# Editing a minibinder against GrpB

The starting design was a 65-residue minibinder of three helices, which sat against the glutamate-rich protein GrpB mainly through its third helix and tail. All structures and outcomes described here came from computation, and none was checked by experiment.

Target sequence: MVGLERGTVELEPHRPEWRREYETEVERIRGVTGDDGLAFEHVGSTAIPGIVAKPIIDVLVVVEDASHAARLVPVLEEHGYEYRPNDGVPDRTFLAKGPRANRTHYLSLTETGSDCYRESVLFRDFLREHPSVAAEYDRLKRELADEHGDDRPTYTRKKEPFIRRVLERASDERNP

Starting binder: QKMTEREKLEKFLERIIELYIKYDEPYDFLYEEFKKFLEKFPEKAEEYEKEFKEFAYSIELLEQL

The two are predicted to dock like this:
Amino acid sequence: MVGLERGTVELEPHRPEWRREYETEVERIRGVTGDDGLAFEHVGSTAIPGIVAKPIIDVLVVVEDASHAARLVPVLEEHGYEYRPNDGVPDRTFLAKGPRANRTHYLSLTETGSDCYRESVLFRDFLREHPSVAAEYDRLKRELADEHGDDRPTYTRKKEPFIRRVLERASDERNP
Amino acid sequence: QKMTEREKLEKFLERIIELYIKYDEPYDFLYEEFKKFLEKFPEKAEEYEKEFKEFAYSIELLEQL
Repeated sequence: MVGLERGTVELEPHRPEWRREYETEVERIRGVTGDDGLAFEHVGSTAIPGIVAKPIIDVLVVVEDASHAARLVPVLEEHGYEYRPNDGVPDRTFLAKGPRANRTHYLSLTETGSDCYRESVLFRDFLREHPSVAAEYDRLKRELADEHGDDRPTYTRKKEPFIRRVLERASDERNP
Repeated sequence: QKMTEREKLEKFLERIIELYIKYDEPYDFLYEEFKKFLEKFPEKAEEYEKEFKEFAYSIELLEQL
């Protein structure tokens, strides 16, 4: 049962409410951690107007170092988050909110120098600044979901060439 | 016709992404399975381990983007 929901592609048209849901969760995290100095980024496809996305809010939480992230984990676990250790991304501490079959938020606690931070922000910013490229990504995701809606692994892998080209173009514009 | 070493690696990584994405298998379990695969290719173990770690990172990034 759980594997079926994770194995399917469920995309929604962009909802302005996703930005508000991001902002609401940020304020909740500041409140429960008591750390008003935390910085946050809304990333992933829900942060990009005009494209379909899985309805899961992706949040980068900027921390000073891994020790800072480690101190936040127990507090976040008391407030609806599941810590996901050893998730294959060495530069972040990863938590998920909601039941495994229906996640609502992902948190990546990371430093601004990490690849995770840089690539997530770079991809988001490039698509926000290039609506025609965002429209290409929207079409690609819709086509892949139509073809591979019951095969999420294939959907995920076939996005890779587009995402790599965007990151290369975005990197070239920052460092000509 | 026998599969090349490269083809065996690619097929193994496809299985790993399925286990990870579809069945939510923990990274530690997937990494232990990968280490068993590496025992078949000791001369290239360092190269293939690097590919596995880059693969895992790419999958996580692609899932978020």

The binder's first helix lay against target Pro153 and Arg157, the following loop faced a cluster of target arginines, and the second helix touched target Asn86. Along the third helix, binder Glu60 paired with target Arg92 and binder Glu63 with target Arg152. The binder's last residue, Leu65, reached target Phe123.

Each trial edited the baseline, meaning the best binder so far. Edited residues always belonged to the binder.

1. Leucine 61 to alanine was predicted to diminish binding. This third-helix leucine had rested against target Glu119, and without it the binder could not be placed reliably. A methyl group was probably too small to support that part of the interface.

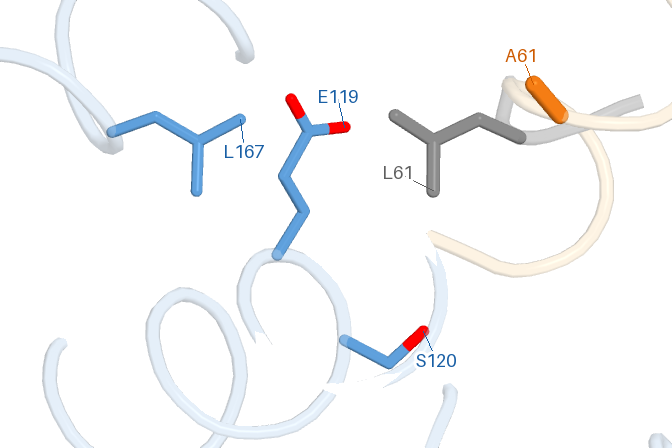
Leucine 61 to alanine near target Glu119, Ser120 and Leu167, with the old side chain gray, the new one orange and target residues blue. Throughout, dashed lines are the polar contacts of just the one model drawn; the description keeps to bonds found in a majority of the models.

2. Aspartate 28 to leucine, leucine 61 to phenylalanine, leucine 62 to lysine and glutamate 63 to lysine were together disfavored by the calculation. No dependable binding arrangement emerged. Binder Asp28 had hydrogen-bonded to target Asn86, which a leucine side chain cannot do, and Lys63 put positive charge where target Arg152 had found an acid. Any of the edits could have contributed.

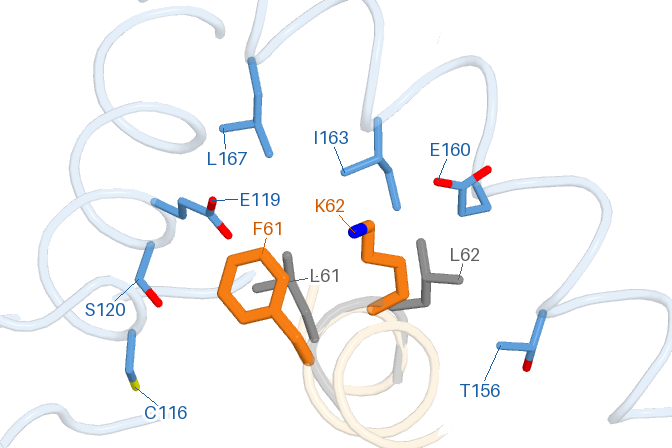
Leucine 62 to lysine and leucine 61 to phenylalanine near target Glu119, Thr156, Glu160 and Ile163.

3. For lysine 53 to leucine, glutamate 60 to aspartate, leucine 61 to lysine and glutamine 64 to leucine, the predicted effect was negative. These third-helix edits shortened the acid facing target Arg92 and removed a polar neighbor of target Asp58. The binder's position became too uncertain to read new contacts, and losing Leu61 may have been enough to cause that.

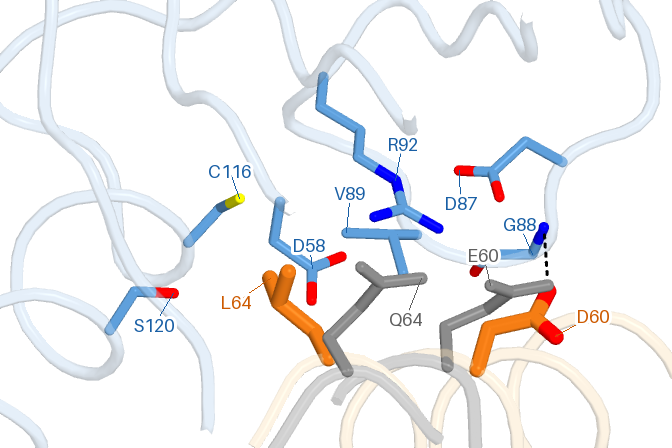
Glutamine 64 to leucine and glutamate 60 to aspartate near target Asp58, Val89 and Arg92.

4. Leucine 62 to alanine was predicted to boost binding greatly, and the design became the baseline. The leucine had pressed against target Thr156, Glu160 and Ile163. Alanine still touched target Glu160 and kept the backbone hydrogen bond to target Lys159, while binder Ser58 and Gln64 gained hydrogen bonds to target Glu160 and Arg92, respectively. Less bulk may have let the third helix settle more comfortably.

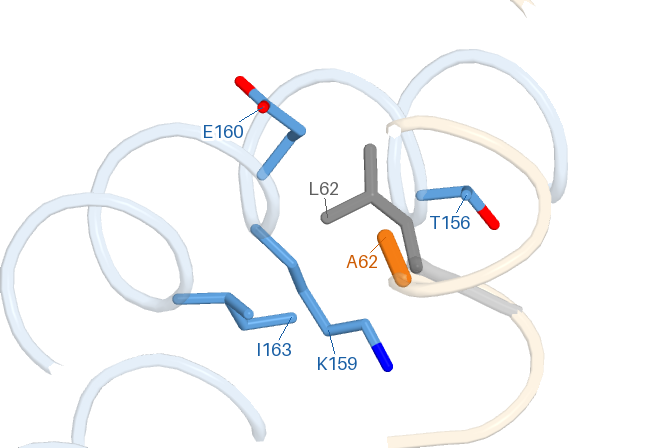
Leucine 62 to alanine beside target Thr156, Lys159, Glu160 and Ile163.

5. Glutamate 14 to aspartate, aspartate 24 to leucine, tyrosine 57 to tryptophan and glutamate 60 to aspartate were expected to reduce affinity. Binder Trp57 still hydrogen-bonded to target Glu119, and Asp60 still paired with target Arg92. In the binder's loop, however, Leu24 gave up the salt bridges to target Arg6, Arg84 and Arg100, and the whole binder shifted. Removing an acid from so positive a patch was a plausible cause.

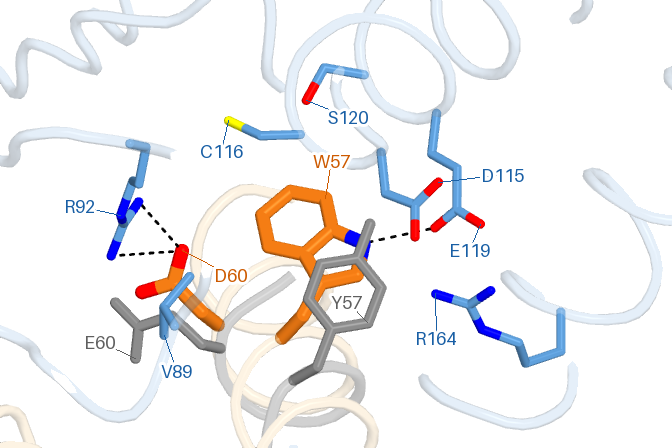
Tyrosine 57 to tryptophan and glutamate 60 to aspartate near target Val89, Arg92, Asp115 and Glu119.

6. The calculation disfavored isoleucine 17 to glutamate, tyrosine 23 to phenylalanine, glutamine 64 to leucine and leucine 65 to valine. Binder Glu17 gained a salt bridge to target Arg157 but lost contact with target Pro153. Leu64 could not hydrogen-bond to target Arg92 as glutamine had, and the shorter Val65 no longer reached target Ser120. The scattered losses apparently outweighed the new charge pair.

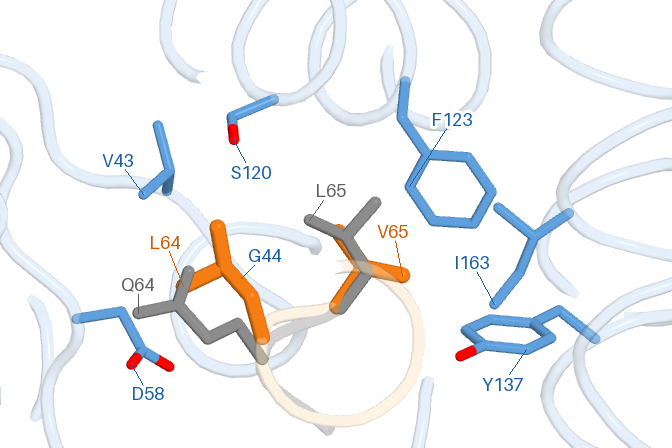
Leucine 65 to valine and glutamine 64 to leucine near target Asp58, Ser120, Phe123 and Ile163.

7. Lysine 22 to tyrosine, tyrosine 23 to histidine and leucine 65 to phenylalanine had a negative predicted effect. Both new large rings spread across more surface, with binder Phe65 reaching target Gly44, Ile48 and Arg124. Yet salt bridges disappeared between binder position 22 and target Glu5, and between binder Asp24 and target Arg6. The extra packing seemingly failed to compensate.

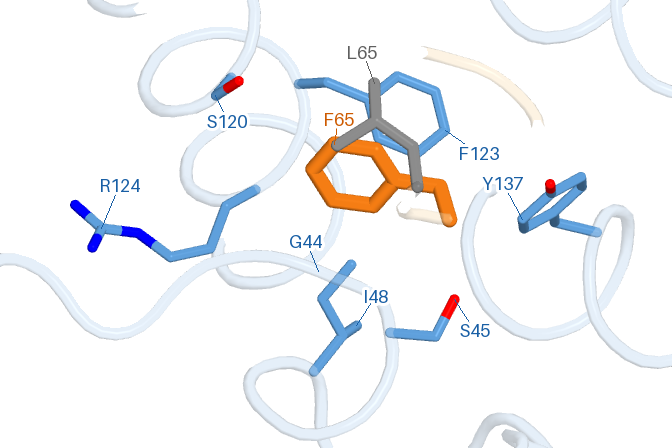
Leucine 65 to phenylalanine among target Gly44, Ile48, Phe123 and Arg124.

8. Leucine 65 to asparagine left predicted binding about the same, so the baseline stayed. Asparagine lost packing against target Ser120 and Ile163, but its backbone kept hydrogen bonds to target Ser45 and Tyr137 and added target Lys141. This suggested that the tail relied more on its backbone than on a hydrophobic side chain.

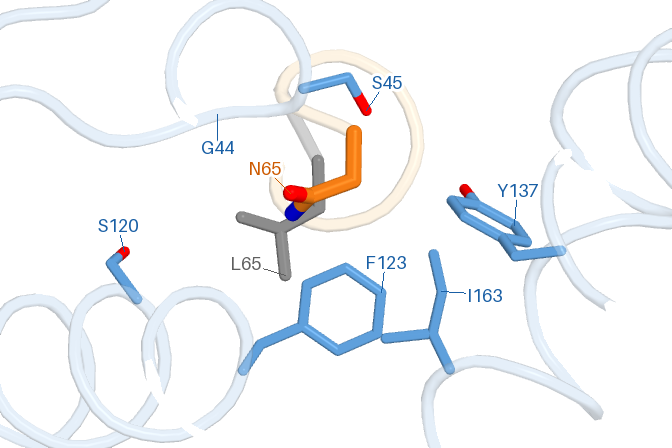
Leucine 65 to asparagine near target Ser45, Phe123 and Tyr137.

9. Lysine 22 to glutamine, alanine 56 to valine, serine 58 to methionine and glutamine 64 to methionine were expected to enhance affinity, and all were carried forward. Binder Val56 now packed against target Gly88, which alanine had only grazed. Met58 lay against target Glu160 and Met64 against target Asp58. Better surface fit along the third helix may have made up for the hydrogen bonds lost at those two positions and the lost salt bridge to target Glu5.

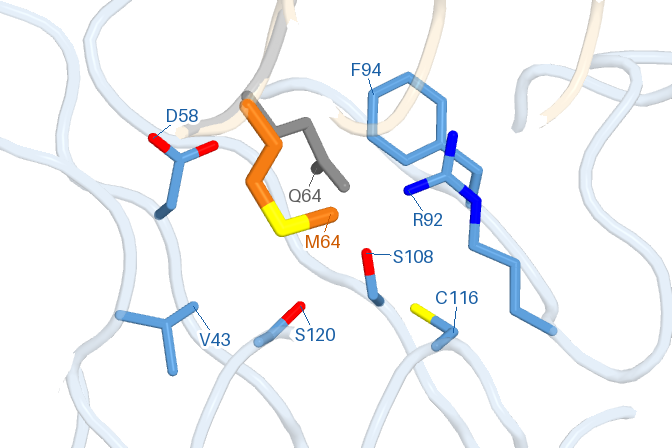
Glutamine 64 to methionine near target Val43, Asp58, Arg92 and Phe94.

10. Isoleucine 21 to asparagine, aspartate 28 to glutamate, leucine 61 to tyrosine and leucine 65 to isoleucine were predicted to diminish binding sharply. Binder Ile21 had offered a nonpolar surface to target Arg152 and Pro153, a role less suited to asparagine. As with every earlier replacement of Leu61, the binder had no trustworthy placement, which made that edit a suspect without isolating it.

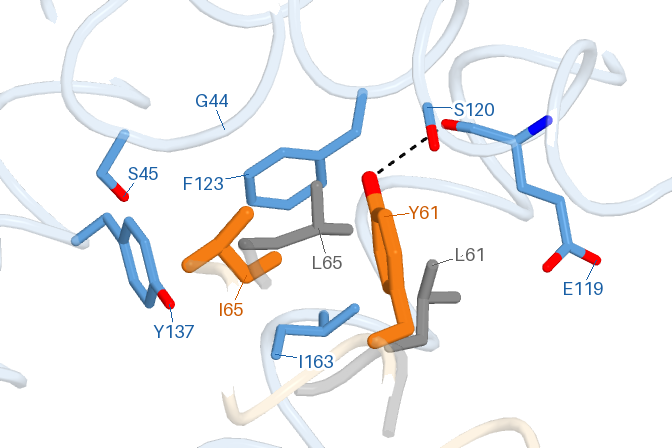
Leucine 65 to isoleucine and leucine 61 to tyrosine near target Glu119, Phe123 and Ile163.

11. Valine 56 to serine was disfavored by the calculation. Serine only brushed target Gly88, and backbone hydrogen bonds from binder Ile21 to target Arg6 and from binder Tyr27 to target Asn86 were lost. Valine's branched, nonpolar side chain probably covered this target loop better than a small one could.

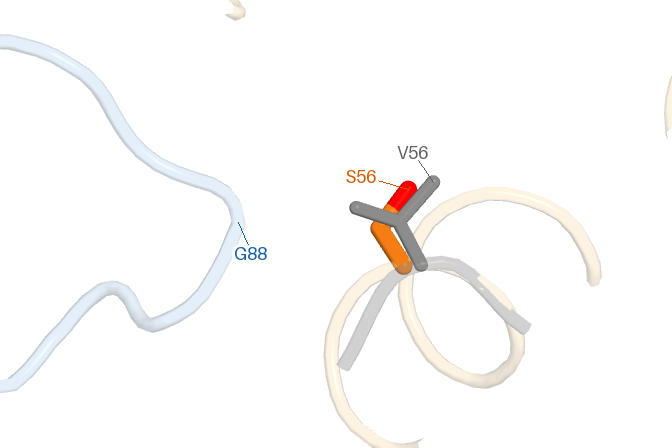
Valine 56 to serine beside target Gly88.

12. With isoleucine 17 to alanine, isoleucine 21 to arginine and glutamate 63 to aspartate, the predicted effect was strongly negative. Binder Ala17 lost target Pro153, while Asp63 kept the salt bridges to target Lys54 and Arg152. Arg21 paired with target Asp151 but left target Arg6 and Arg152, and binder Glu60 lost its bridge to target Arg92. A long positive side chain near target arginines may have been disruptive, though the edits could not be separated.

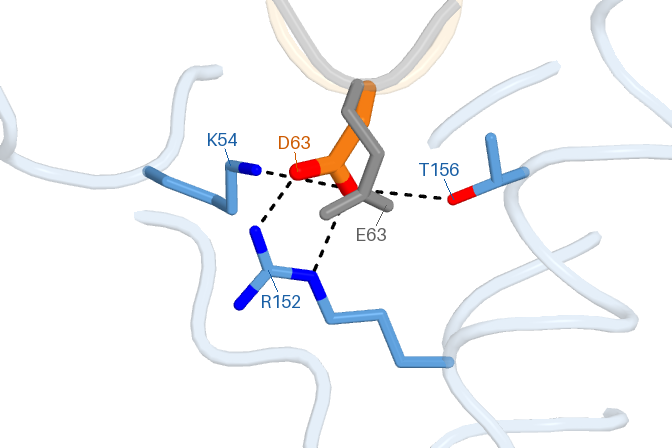
Glutamate 63 to aspartate beside target Lys54, Arg152 and Thr156.

13. Glutamate 14 to lysine, glutamate 18 to tyrosine, aspartate 24 to glutamate and leucine 65 to asparagine were favored by the calculation and entered the baseline. At a first-helix position that had hardly met the target, Tyr18 packed against target Pro153 and hydrogen-bonded to target Asp151 and Thr154. Glu24 kept bridges to target Arg6 and Arg100, and the Asn65 backbone again reached target Lys141. These contacts may have offset placing Lys14 near the like charge of target Arg157.

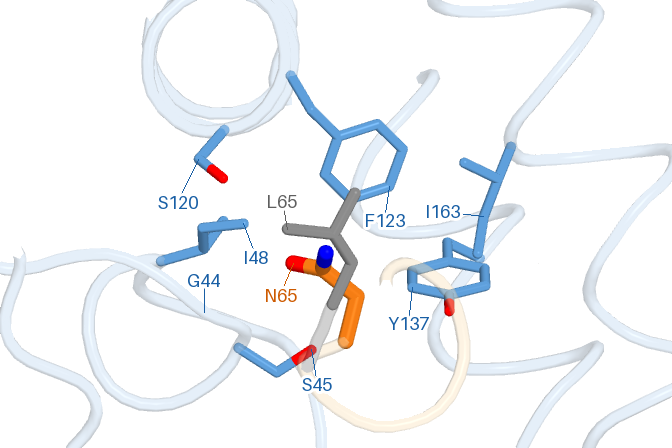
Leucine 65 to asparagine among target Gly44, Ser45, Phe123 and Tyr137.

14. Isoleucine 17 to alanine, isoleucine 21 to valine and aspartate 28 to proline were predicted to boost binding, giving a new baseline. Binder Val21 retained the packing against target Arg152, Pro153 and Thr156 and regained a backbone hydrogen bond to target Arg6. Ala17 touched only target Arg157, and Pro28, in the second helix, met target Pro85 instead of Asn86. Smaller first-helix side chains perhaps eased the fit, although some hydrogen bonds elsewhere were lost.

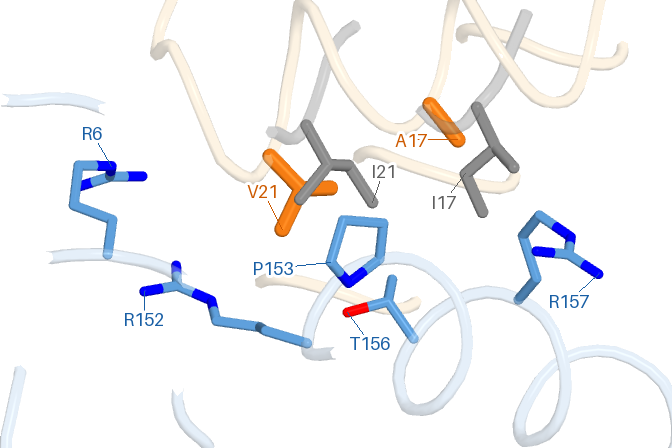
Isoleucine 21 to valine and isoleucine 17 to alanine near target Arg6, Arg152, Pro153 and Arg157.

15. Lysine 14 to isoleucine, tyrosine 18 to phenylalanine, valine 21 to isoleucine and glutamate 63 to arginine were expected to reduce affinity. Lacking a hydroxyl, binder Phe18 lost the hydrogen bond to target Asp151. Arg63 abandoned target Arg152 and Thr156 and paired with target Asp58, close to the positive target Arg92. The charge reversal was a likely contributor.

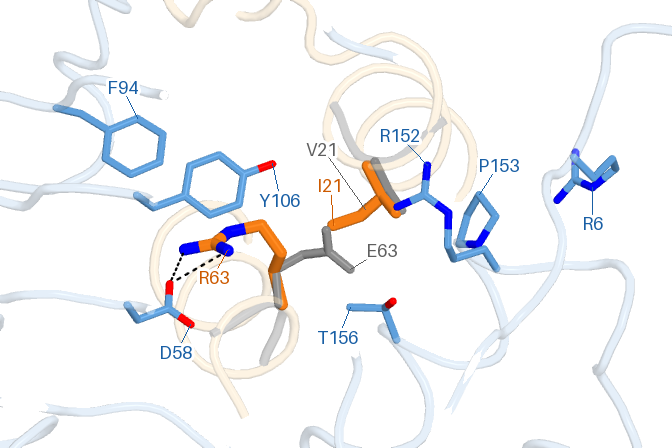
Glutamate 63 to arginine and valine 21 to isoleucine near target Asp58, Tyr106, Arg152 and Thr156.

16. For lysine 14 to arginine, the predicted effect was roughly neutral, and lysine stayed. Either side chain lay against target Arg157 with a like charge, so the swap presumably changed little chemically.

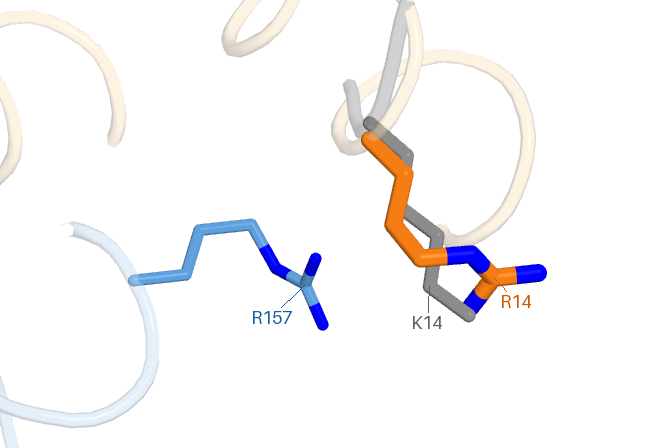
Lysine 14 to arginine beside target Arg157.

17. Glutamate 63 to tryptophan was strongly disfavored by the calculation. The backbone still hydrogen-bonded to target Lys54, and the ring found target Tyr106, but the salt bridge to target Arg152 and the hydrogen bond to target Thr156 were gone. Made alone, this edit gave the clearest sign that the site preferred an acid to aromatic bulk.

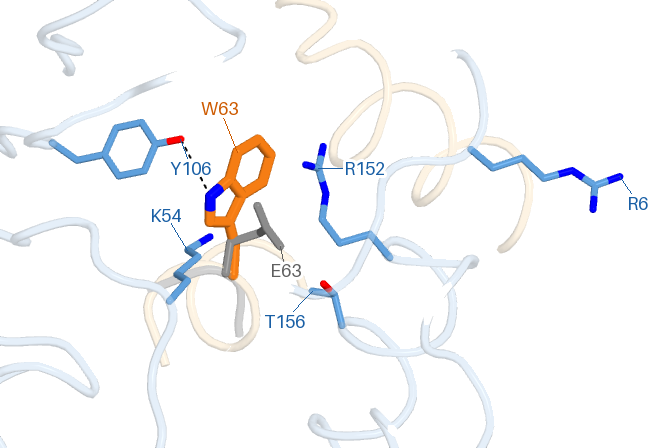
Glutamate 63 to tryptophan near target Lys54, Tyr106, Arg152 and Thr156.

18. Glutamate 5 to proline, arginine 15 to tyrosine and glutamate 32 to lysine were expected to leave affinity essentially unchanged, and were not kept. These positions in the first two helices had no lasting contact with the target before or after, which probably explained the result.

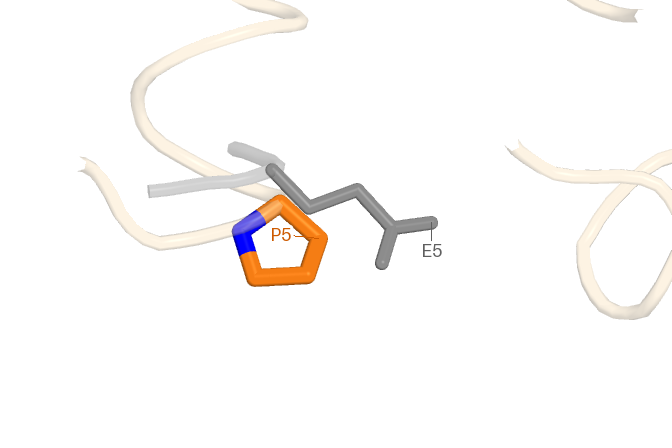
Glutamate 5 to proline, with no target residue near enough to be drawn.

The best design overall came from trial 14 and carried the edits of trials 4, 9, 13 and 14. Its predicted binding was far better than that of the starting design, and its interface was modelled with confidence.

Final binder: QKMTEREKLEKFLKRIAYLYVQYEEPYPFLYEEFKKFLEKFPEKAEEYEKEFKEFVYMIELAEMN

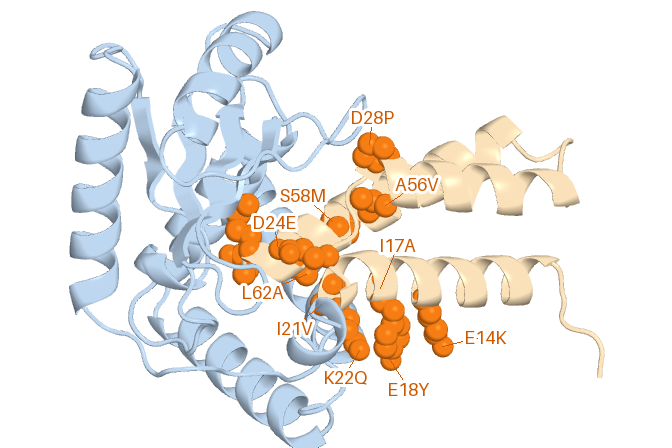
The final complex, with the target pale blue, the binder pale orange and side chains that differ from the start as orange spheres.

Taken together, the predictions favored an interface carried by the binder's third helix and tail. There they preferred leucine at 61, a small alanine at 62, valine at 56 against target Gly88, and glutamate at 63 facing target Arg152 and Thr156. Binder Tyr57 and Glu60 supplied polar contacts to target Glu119 and Arg92. Position 65 accepted leucine or asparagine, with its backbone bonded to target Ser45 and Tyr137.

Other preferences rested on combined edits and were less certain: methionines at binder positions 58 and 64, an acid at 24 among the target's arginines, a hydrogen-bonding tyrosine at 18, and compact nonpolar residues at 17 and 21. The predictions argued against replacing binder Leu61, putting positive charge or a large ring at 63, and giving up salt bridges merely to cover more surface.